Student: The target is an acyl-CoA thioester hydrolase from Pseudomonadota.

Target sequence: MSVDPRFSWPTRIYWEDTDAGGVVYHARYVAFMERARTEWMRALGYGQERMRCDHGLVFAVRSMSMDFLKPARLDDALAVTATLVQCKRASMVFAQAVHRGDETLLTAQVKIAALDATTFKPRGMDDALHAALKHLEFPESAH

Starting minibinder: SPILRTQDREVEIGGYTVRIHIEYTAEVIRPAIEKEDADGDVINLYLTLRDTGVDGLQVAIEVAEEVIRLQ

Tutor: Every structure and outcome here is a computed prediction, untested by experiment.

Student: The first trial makes N44Q and E66R in the binder. How does it fare?

Tutor: It ranks lower than the starting design. The binder's helical Glu66 forms a salt bridge with the target's Arg28 and packs against Ala27 and Val30. Arg66 loses Ala27 and puts positive charge beside positive charge. On the binder's pairing strand, Gln44 keeps its backbone hydrogen bonds to the target's Arg62 and Met64 but loses one to Ser63. The charge reversal is a likely cost, though either substitution could contribute.

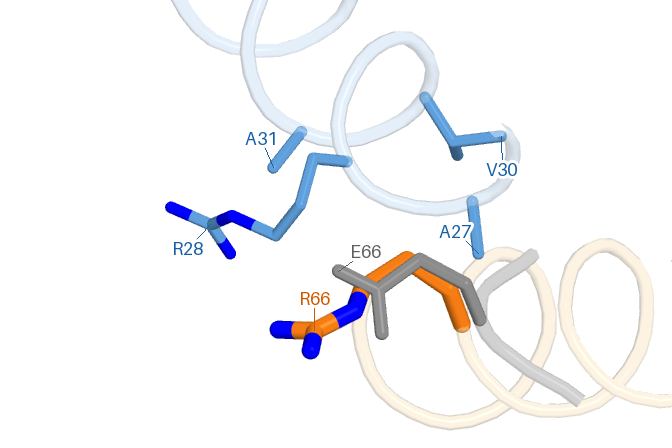
E66R beside the target's Ala27, Arg28, Val30 and Ala31, with the old side chain gray, the new one orange and target residues blue. In every panel, a dashed line is a polar contact in that particular model; the discussion ignores those that don't recur across predictions.

Student: What about L47V with R69H?

Tutor: The pair ranks far lower, and the binder has no reliable placement. Its strand residue Leu47 ordinarily rests on the target's Met66, while its helical Arg69 sits near the target's Arg28. Removing that like charge looks harmless, so I suspect the shorter valine, but the substitutions are not separated.

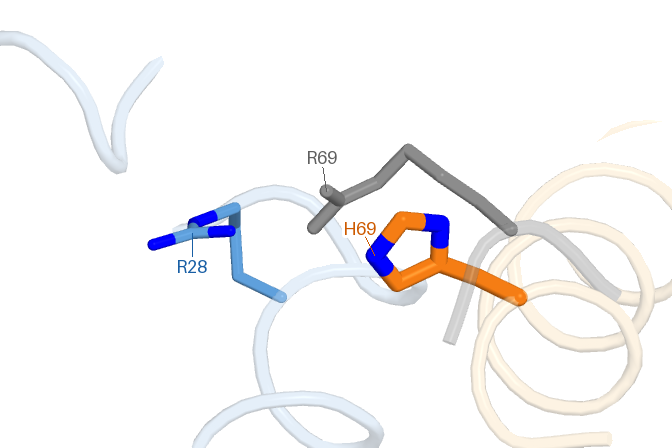
R69H near the target's Arg28, with the variant laid onto the earlier design's pose.

Student: And Y46M with L70E?

Tutor: That also ranks far lower. Met46 keeps the tyrosine's backbone bonds to the target's Met64 and Met66 and its packing on Ser65. In the binder's helix, Leu70 covers the target's Val30, Ala31 and Glu34, whereas Glu70 loses Val30 and brings like charge to Glu34. An acid seems ill suited there, though losing the aromatic ring may matter too.

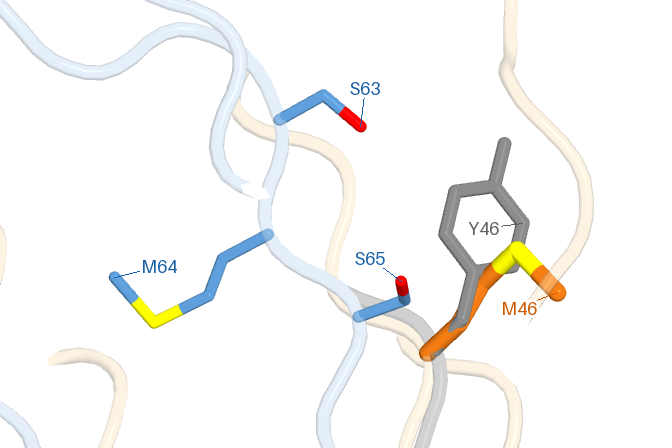
Y46M with the target's Ser63, Met64 and Ser65.

Student: What does I43A do alone?

Tutor: The design ranks lower. Ile43, on the pairing strand, only grazes the target's Val61 and Arg62, and alanine grazes just Arg62. Hydrogen bonds from the binder's Gly40 to Arg62 and its Arg50 to Phe68 also disappear. Isoleucine favors strands more than alanine does, so it may steady this segment.

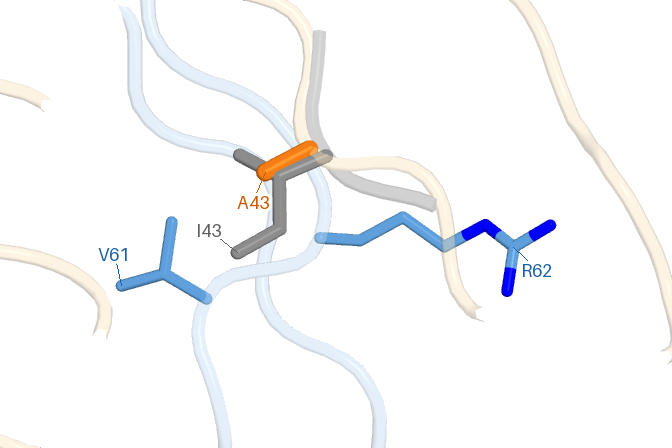
I43A beside the target's Val61 and Arg62.

Student: How about D39W?

Tutor: It ranks far lower, with no dependable pose. The binder's Asp39 lies in a loop and hardly meets the target's Arg62, so its contacts explain little. Perhaps the loop needs a small polar residue or cannot house a bulky ring.

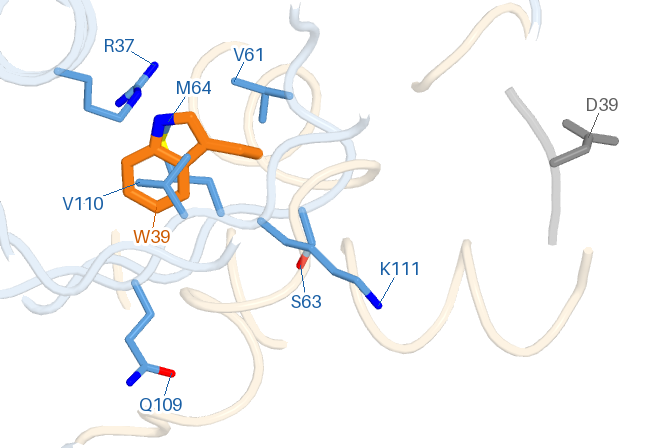
D39W, laid onto the earlier design's pose, near the target's Arg37, Val61, Ser63, Met64, Gln109 and Lys111.

Student: What happens with E34F and I61R?

Tutor: This ranks higher and becomes the best design so far. The binder's Glu34, on another strand, merely brushes the target's Lys111. Phe34 lies across the target's Ser63, Met64, Ser65, Gln109 and Lys111, as a broad ring can on a sheet. Position 61, in the binder's helix, makes no lasting target contact before or after. The added packing is a plausible cause, but Arg61 could help through the fold. Both carry forward.

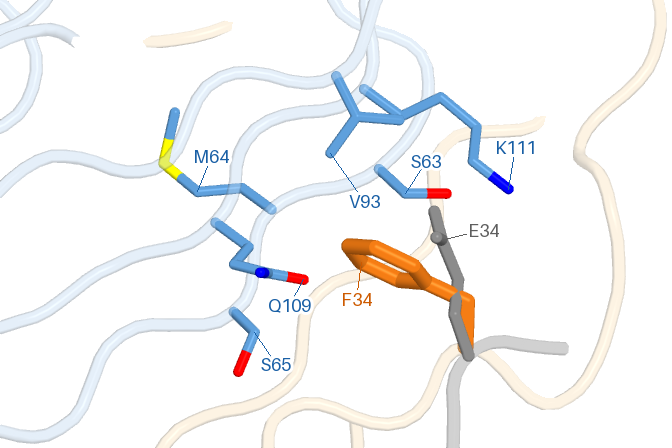
E34F among the target's Ser63, Met64, Ser65, Val93, Gln109 and Lys111.

Student: Does R30K change anything?

Tutor: It ranks about level with the best design so far and is not kept. The binder's strand residue Arg30 scarcely reaches the target's Asp67, and lysine has no persistent contact. Nearby, the binder's Pro31 and Ala32 pick up contacts with Thr107 and Ser65, to no evident benefit.

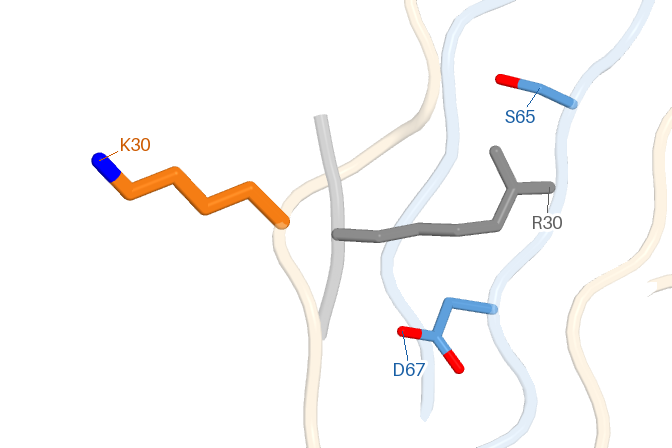
R30K near the target's Ser65 and Asp67.

Student: What about N44E together with Y46K?

Tutor: They rank far lower. Both positions keep their backbone bonds to the target's strand and their packing on its Ser63 and Ser65, so the contacts don't account for the drop. Flexible, charged side chains may cover these serines less well than the original amide and ring.

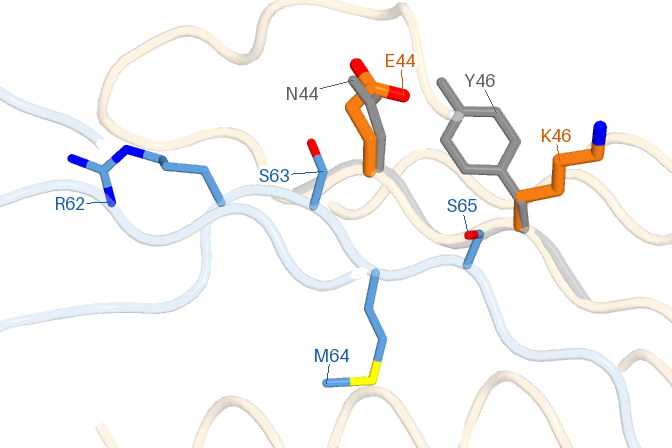
N44E and Y46K opposite the target's Arg62, Ser63, Met64 and Ser65.

Student: And L49R?

Tutor: It ranks lower. Leu49, at the end of the pairing strand, packs against the target's Phe68, while arginine makes only glancing contact. The binder's Leu47 now reaches Phe68, but its Val63 loses the target's Ala27. A nonpolar side chain probably suits this aromatic patch better than a charged one.

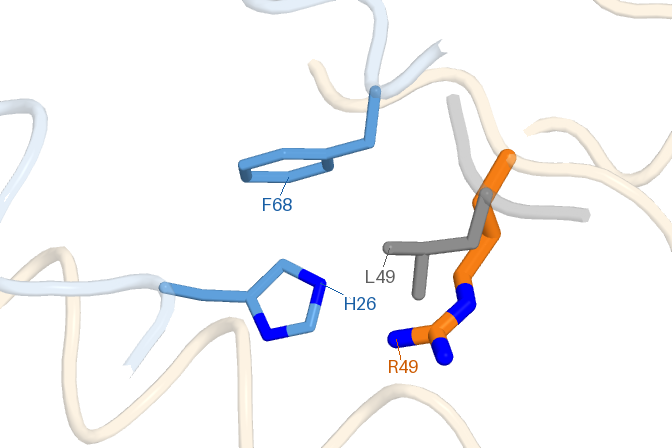
L49R beside the target's His26 and Phe68.

Student: How do A38M and E62F fare?

Tutor: They rank far lower, leaving the binder's position uncertain. Its loop residue Ala38 has no stable target contact, and its helical Glu62 only skims the target's Ala27. Those contacts offer no explanation, although added hydrophobic bulk at either site might disturb the fold or the docking.

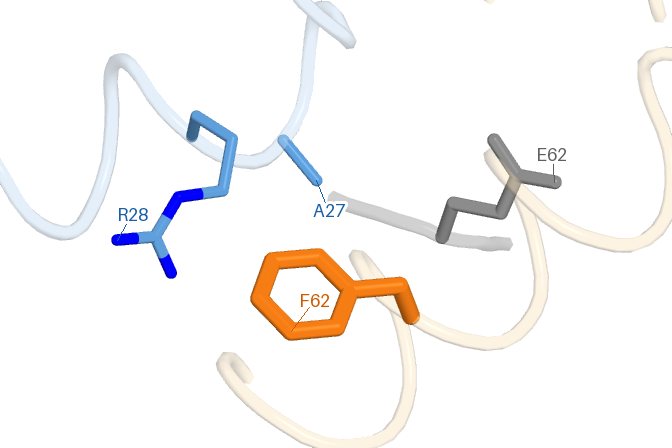
E62F near the target's Ala27 and Arg28.

Student: Suppose L49R comes with V67L.

Tutor: The design ranks lower, as with L49R alone. Arg49 again all but loses the target's Phe68. In the binder's helix, Leu67 touches the same target residues as valine: Val30, Val61 and Met64. The larger side chain appears to fit without making up for the arginine.

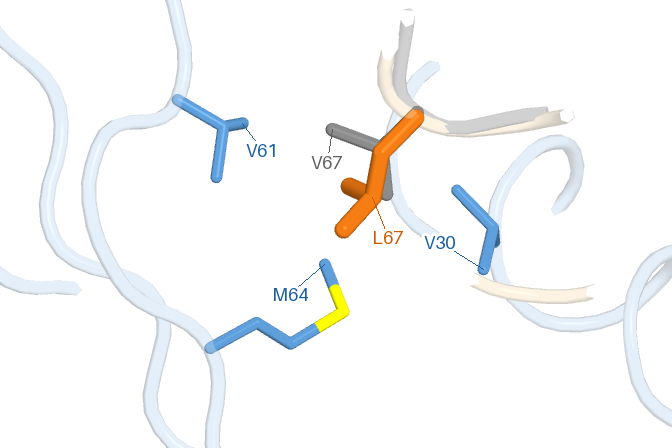
V67L against the target's Val30, Val61 and Met64.

Student: What does T48E do?

Tutor: It ranks higher, giving a new best design so far. Like threonine, Glu48 bonds through its backbone to the target's Met66 and Phe68 and packs on Asp67, but it adds like charge beside that aspartate. Local chemistry therefore doesn't explain the gain. It may come from shifts elsewhere: the binder's Asp41 gains a salt bridge to Arg62, its Asn44 a hydrogen bond to Ser63 and its Leu47 packing on Phe68, although some other packing is lost.

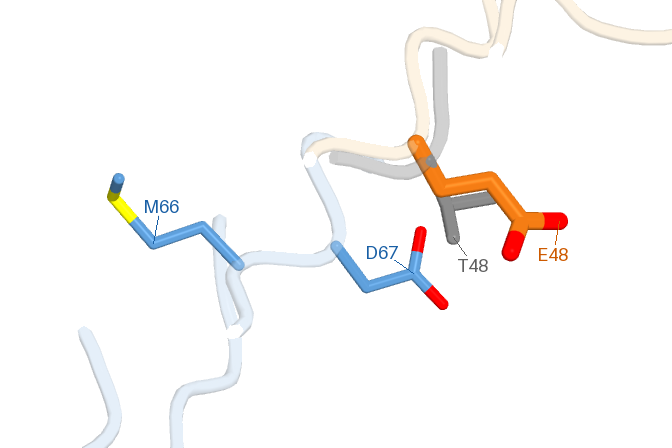
T48E with the target's Met66 and Asp67.

Student: And a conservative substitution, V59I?

Tutor: It ranks far lower. Both side chains pack from the binder's helix onto the target's His26, and the only contact lost is the bond from the binder's Asn44 to Ser63. That hardly explains so large a fall, but there may be no room for an extra carbon.

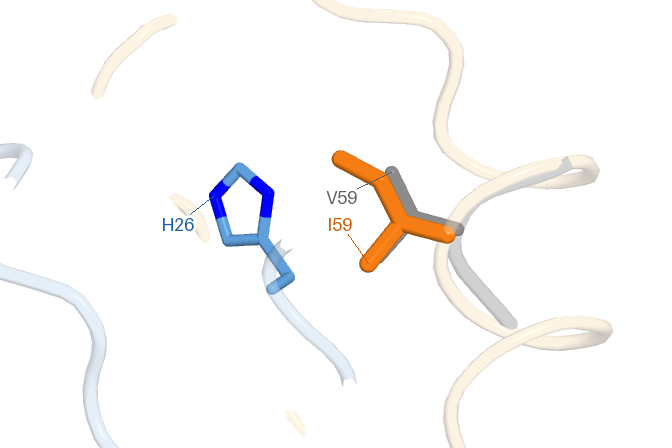
V59I against the target's His26.

Student: What about Y46F?

Tutor: This too ranks far lower. Phe46 retains the backbone pairing and the packing on the target's Ser65. The binder's Phe34 gains packing, but the recent contacts of its Asp41, Asn44 and Leu47 vanish. The tyrosine hydroxyl evidently matters to the prediction, although no target partner for it is apparent.

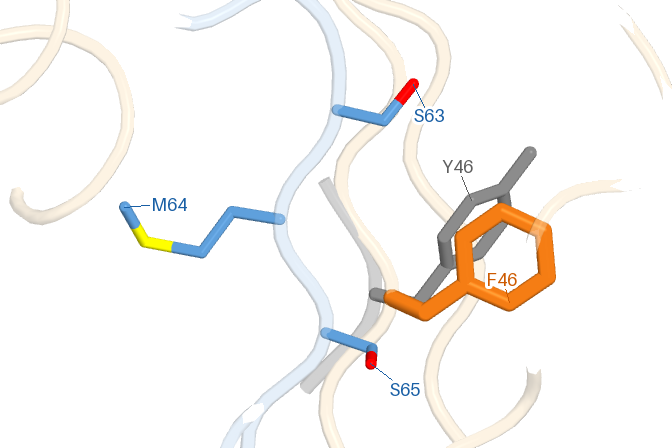
Y46F with the target's Ser63, Met64 and Ser65.

Student: How does E48A with E66R turn out?

Tutor: It ranks lower. Ala48 preserves the backbone bonds and removes the like charge by the target's Asp67. Arg66 again trades the salt bridge with the target's Arg28 for repulsion and loses Ala27. Both trials containing E66R rank lower, which suggests an acid belongs there, though neither isolates it.

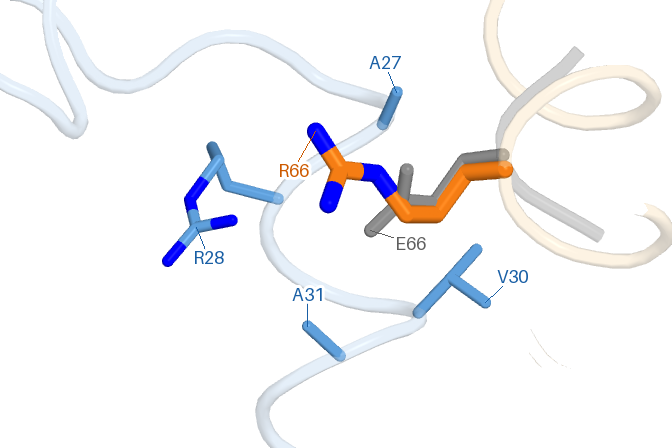
E66R near the target's Ala27, Arg28, Val30 and Ala31.

Student: And Y46F combined with E48T?

Tutor: That ranks lower, though less sharply than Y46F alone. Both positions keep their strand pairing, and Thr48 removes the like charge near the target's Asp67. The binder's Asp41 and Asn44 again lose their bonds to Arg62 and Ser63, while its residues 28 to 30 gain contacts. Threonine may soften the loss of the hydroxyl.

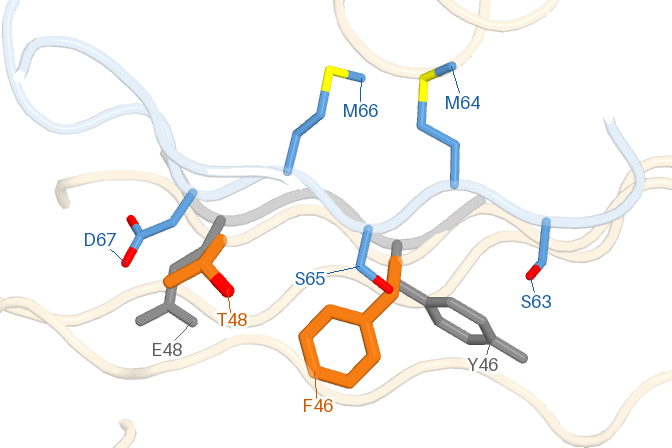
Y46F and E48T along the target's Ser63, Met64, Ser65, Met66 and Asp67.

Student: What happens with L47W?

Tutor: The design ranks far lower, and no convincing pose emerges. The binder's Leu47 nestles against the target's Met66 and Phe68, where tryptophan is probably too large. Since the variant carrying valine also loses its pose, this site may need a close match in size and shape.

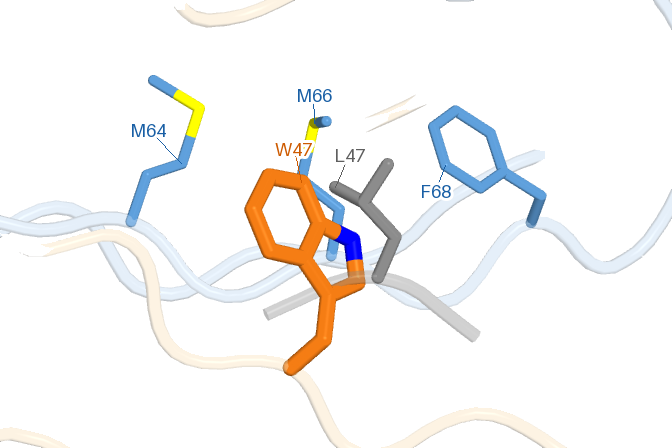
L47W beside the target's Met64, Met66 and Phe68.

Student: What about K35L with E48T?

Tutor: It ranks higher, and both substitutions enter the best design so far. Thr48 keeps the backbone pairing and relieves the like charge at the target's Asp67, while a few contacts go, including the binder's Asp41 bridge to Arg62. Position 35, on a binder strand, has no consistent target contact as lysine or leucine. Yet Leu35 is the only difference from the design that T48E outranked, so it probably helps indirectly, perhaps by stabilizing the binder's sheet.

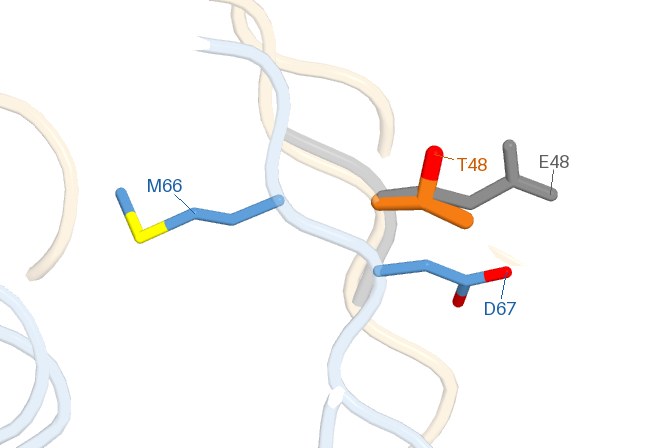
E48T with the target's Met66 and Asp67.

Student: And L49V with E62D?

Tutor: The ranking is essentially unchanged, so neither is kept. Val49 touches the target's His26 and Phe68 only lightly, and Asp62 stays marginal beside its Ala27. The binder's Arg50 regains a backbone bond to Phe68. Since valine is tolerated here with little packing, the earlier cost of Arg49 may owe more to charge or length than to lost contact.

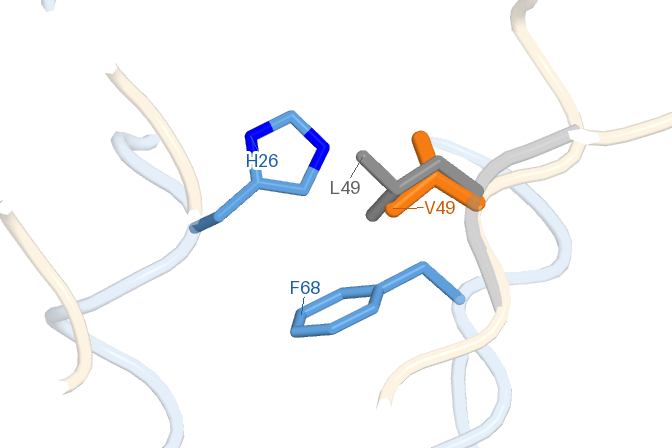
L49V near the target's His26 and Phe68.

Student: Which design is best overall?

Tutor: The one carrying E34F, K35L and I61R, with threonine restored at 48. It ranks far higher than the start, and its interface is predicted with confidence. None of the substituted residues is among its main target contacts, not even Phe34, so their benefit may be largely indirect.

Final sequence: SPILRTQDREVEIGGYTVRIHIEYTAEVIRPAIFLEDADGDVINLYLTLRDTGVDGLQVAREVAEEVIRLQ

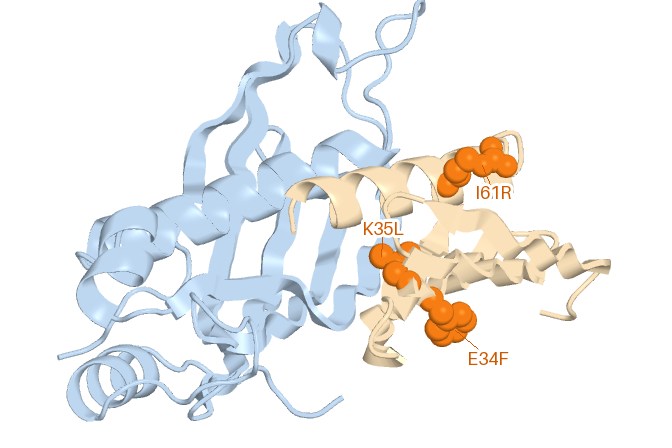
The final complex, with the target pale blue, the binder pale orange and side chains that differ from the start as orange spheres.

Student: So what does this target want from a binder?

Tutor: The predictions favor a strand that pairs with the target's Arg62 to Phe68, beside a helix covering its His26 to Ala31. The binder's Asn44, Tyr46 and Thr48 supply the backbone bonds, but side chains matter too: every variant replacing Tyr46 ranks lower, whereas position 48 accepts threonine or glutamate. The strand does best with Ile43 by the target's Arg62, Leu47 against Met66 and Phe68, and a modest nonpolar residue at 49. The binder's Arg50 adds a salt bridge to Asp67.

On the binder's helix, they favor compact nonpolar side chains: Val59 and Val63 at the target's His26 and Ala27, and Val67 and Leu70 over its Val30 and Ala31, with Glu66 facing Arg28. They argue against extra bulk at binder positions 39, 47 and 59 and against arginine at 49. Less certainly, because those substitutions come in pairs, they also disfavor a positive charge at 66 and an acid at 70.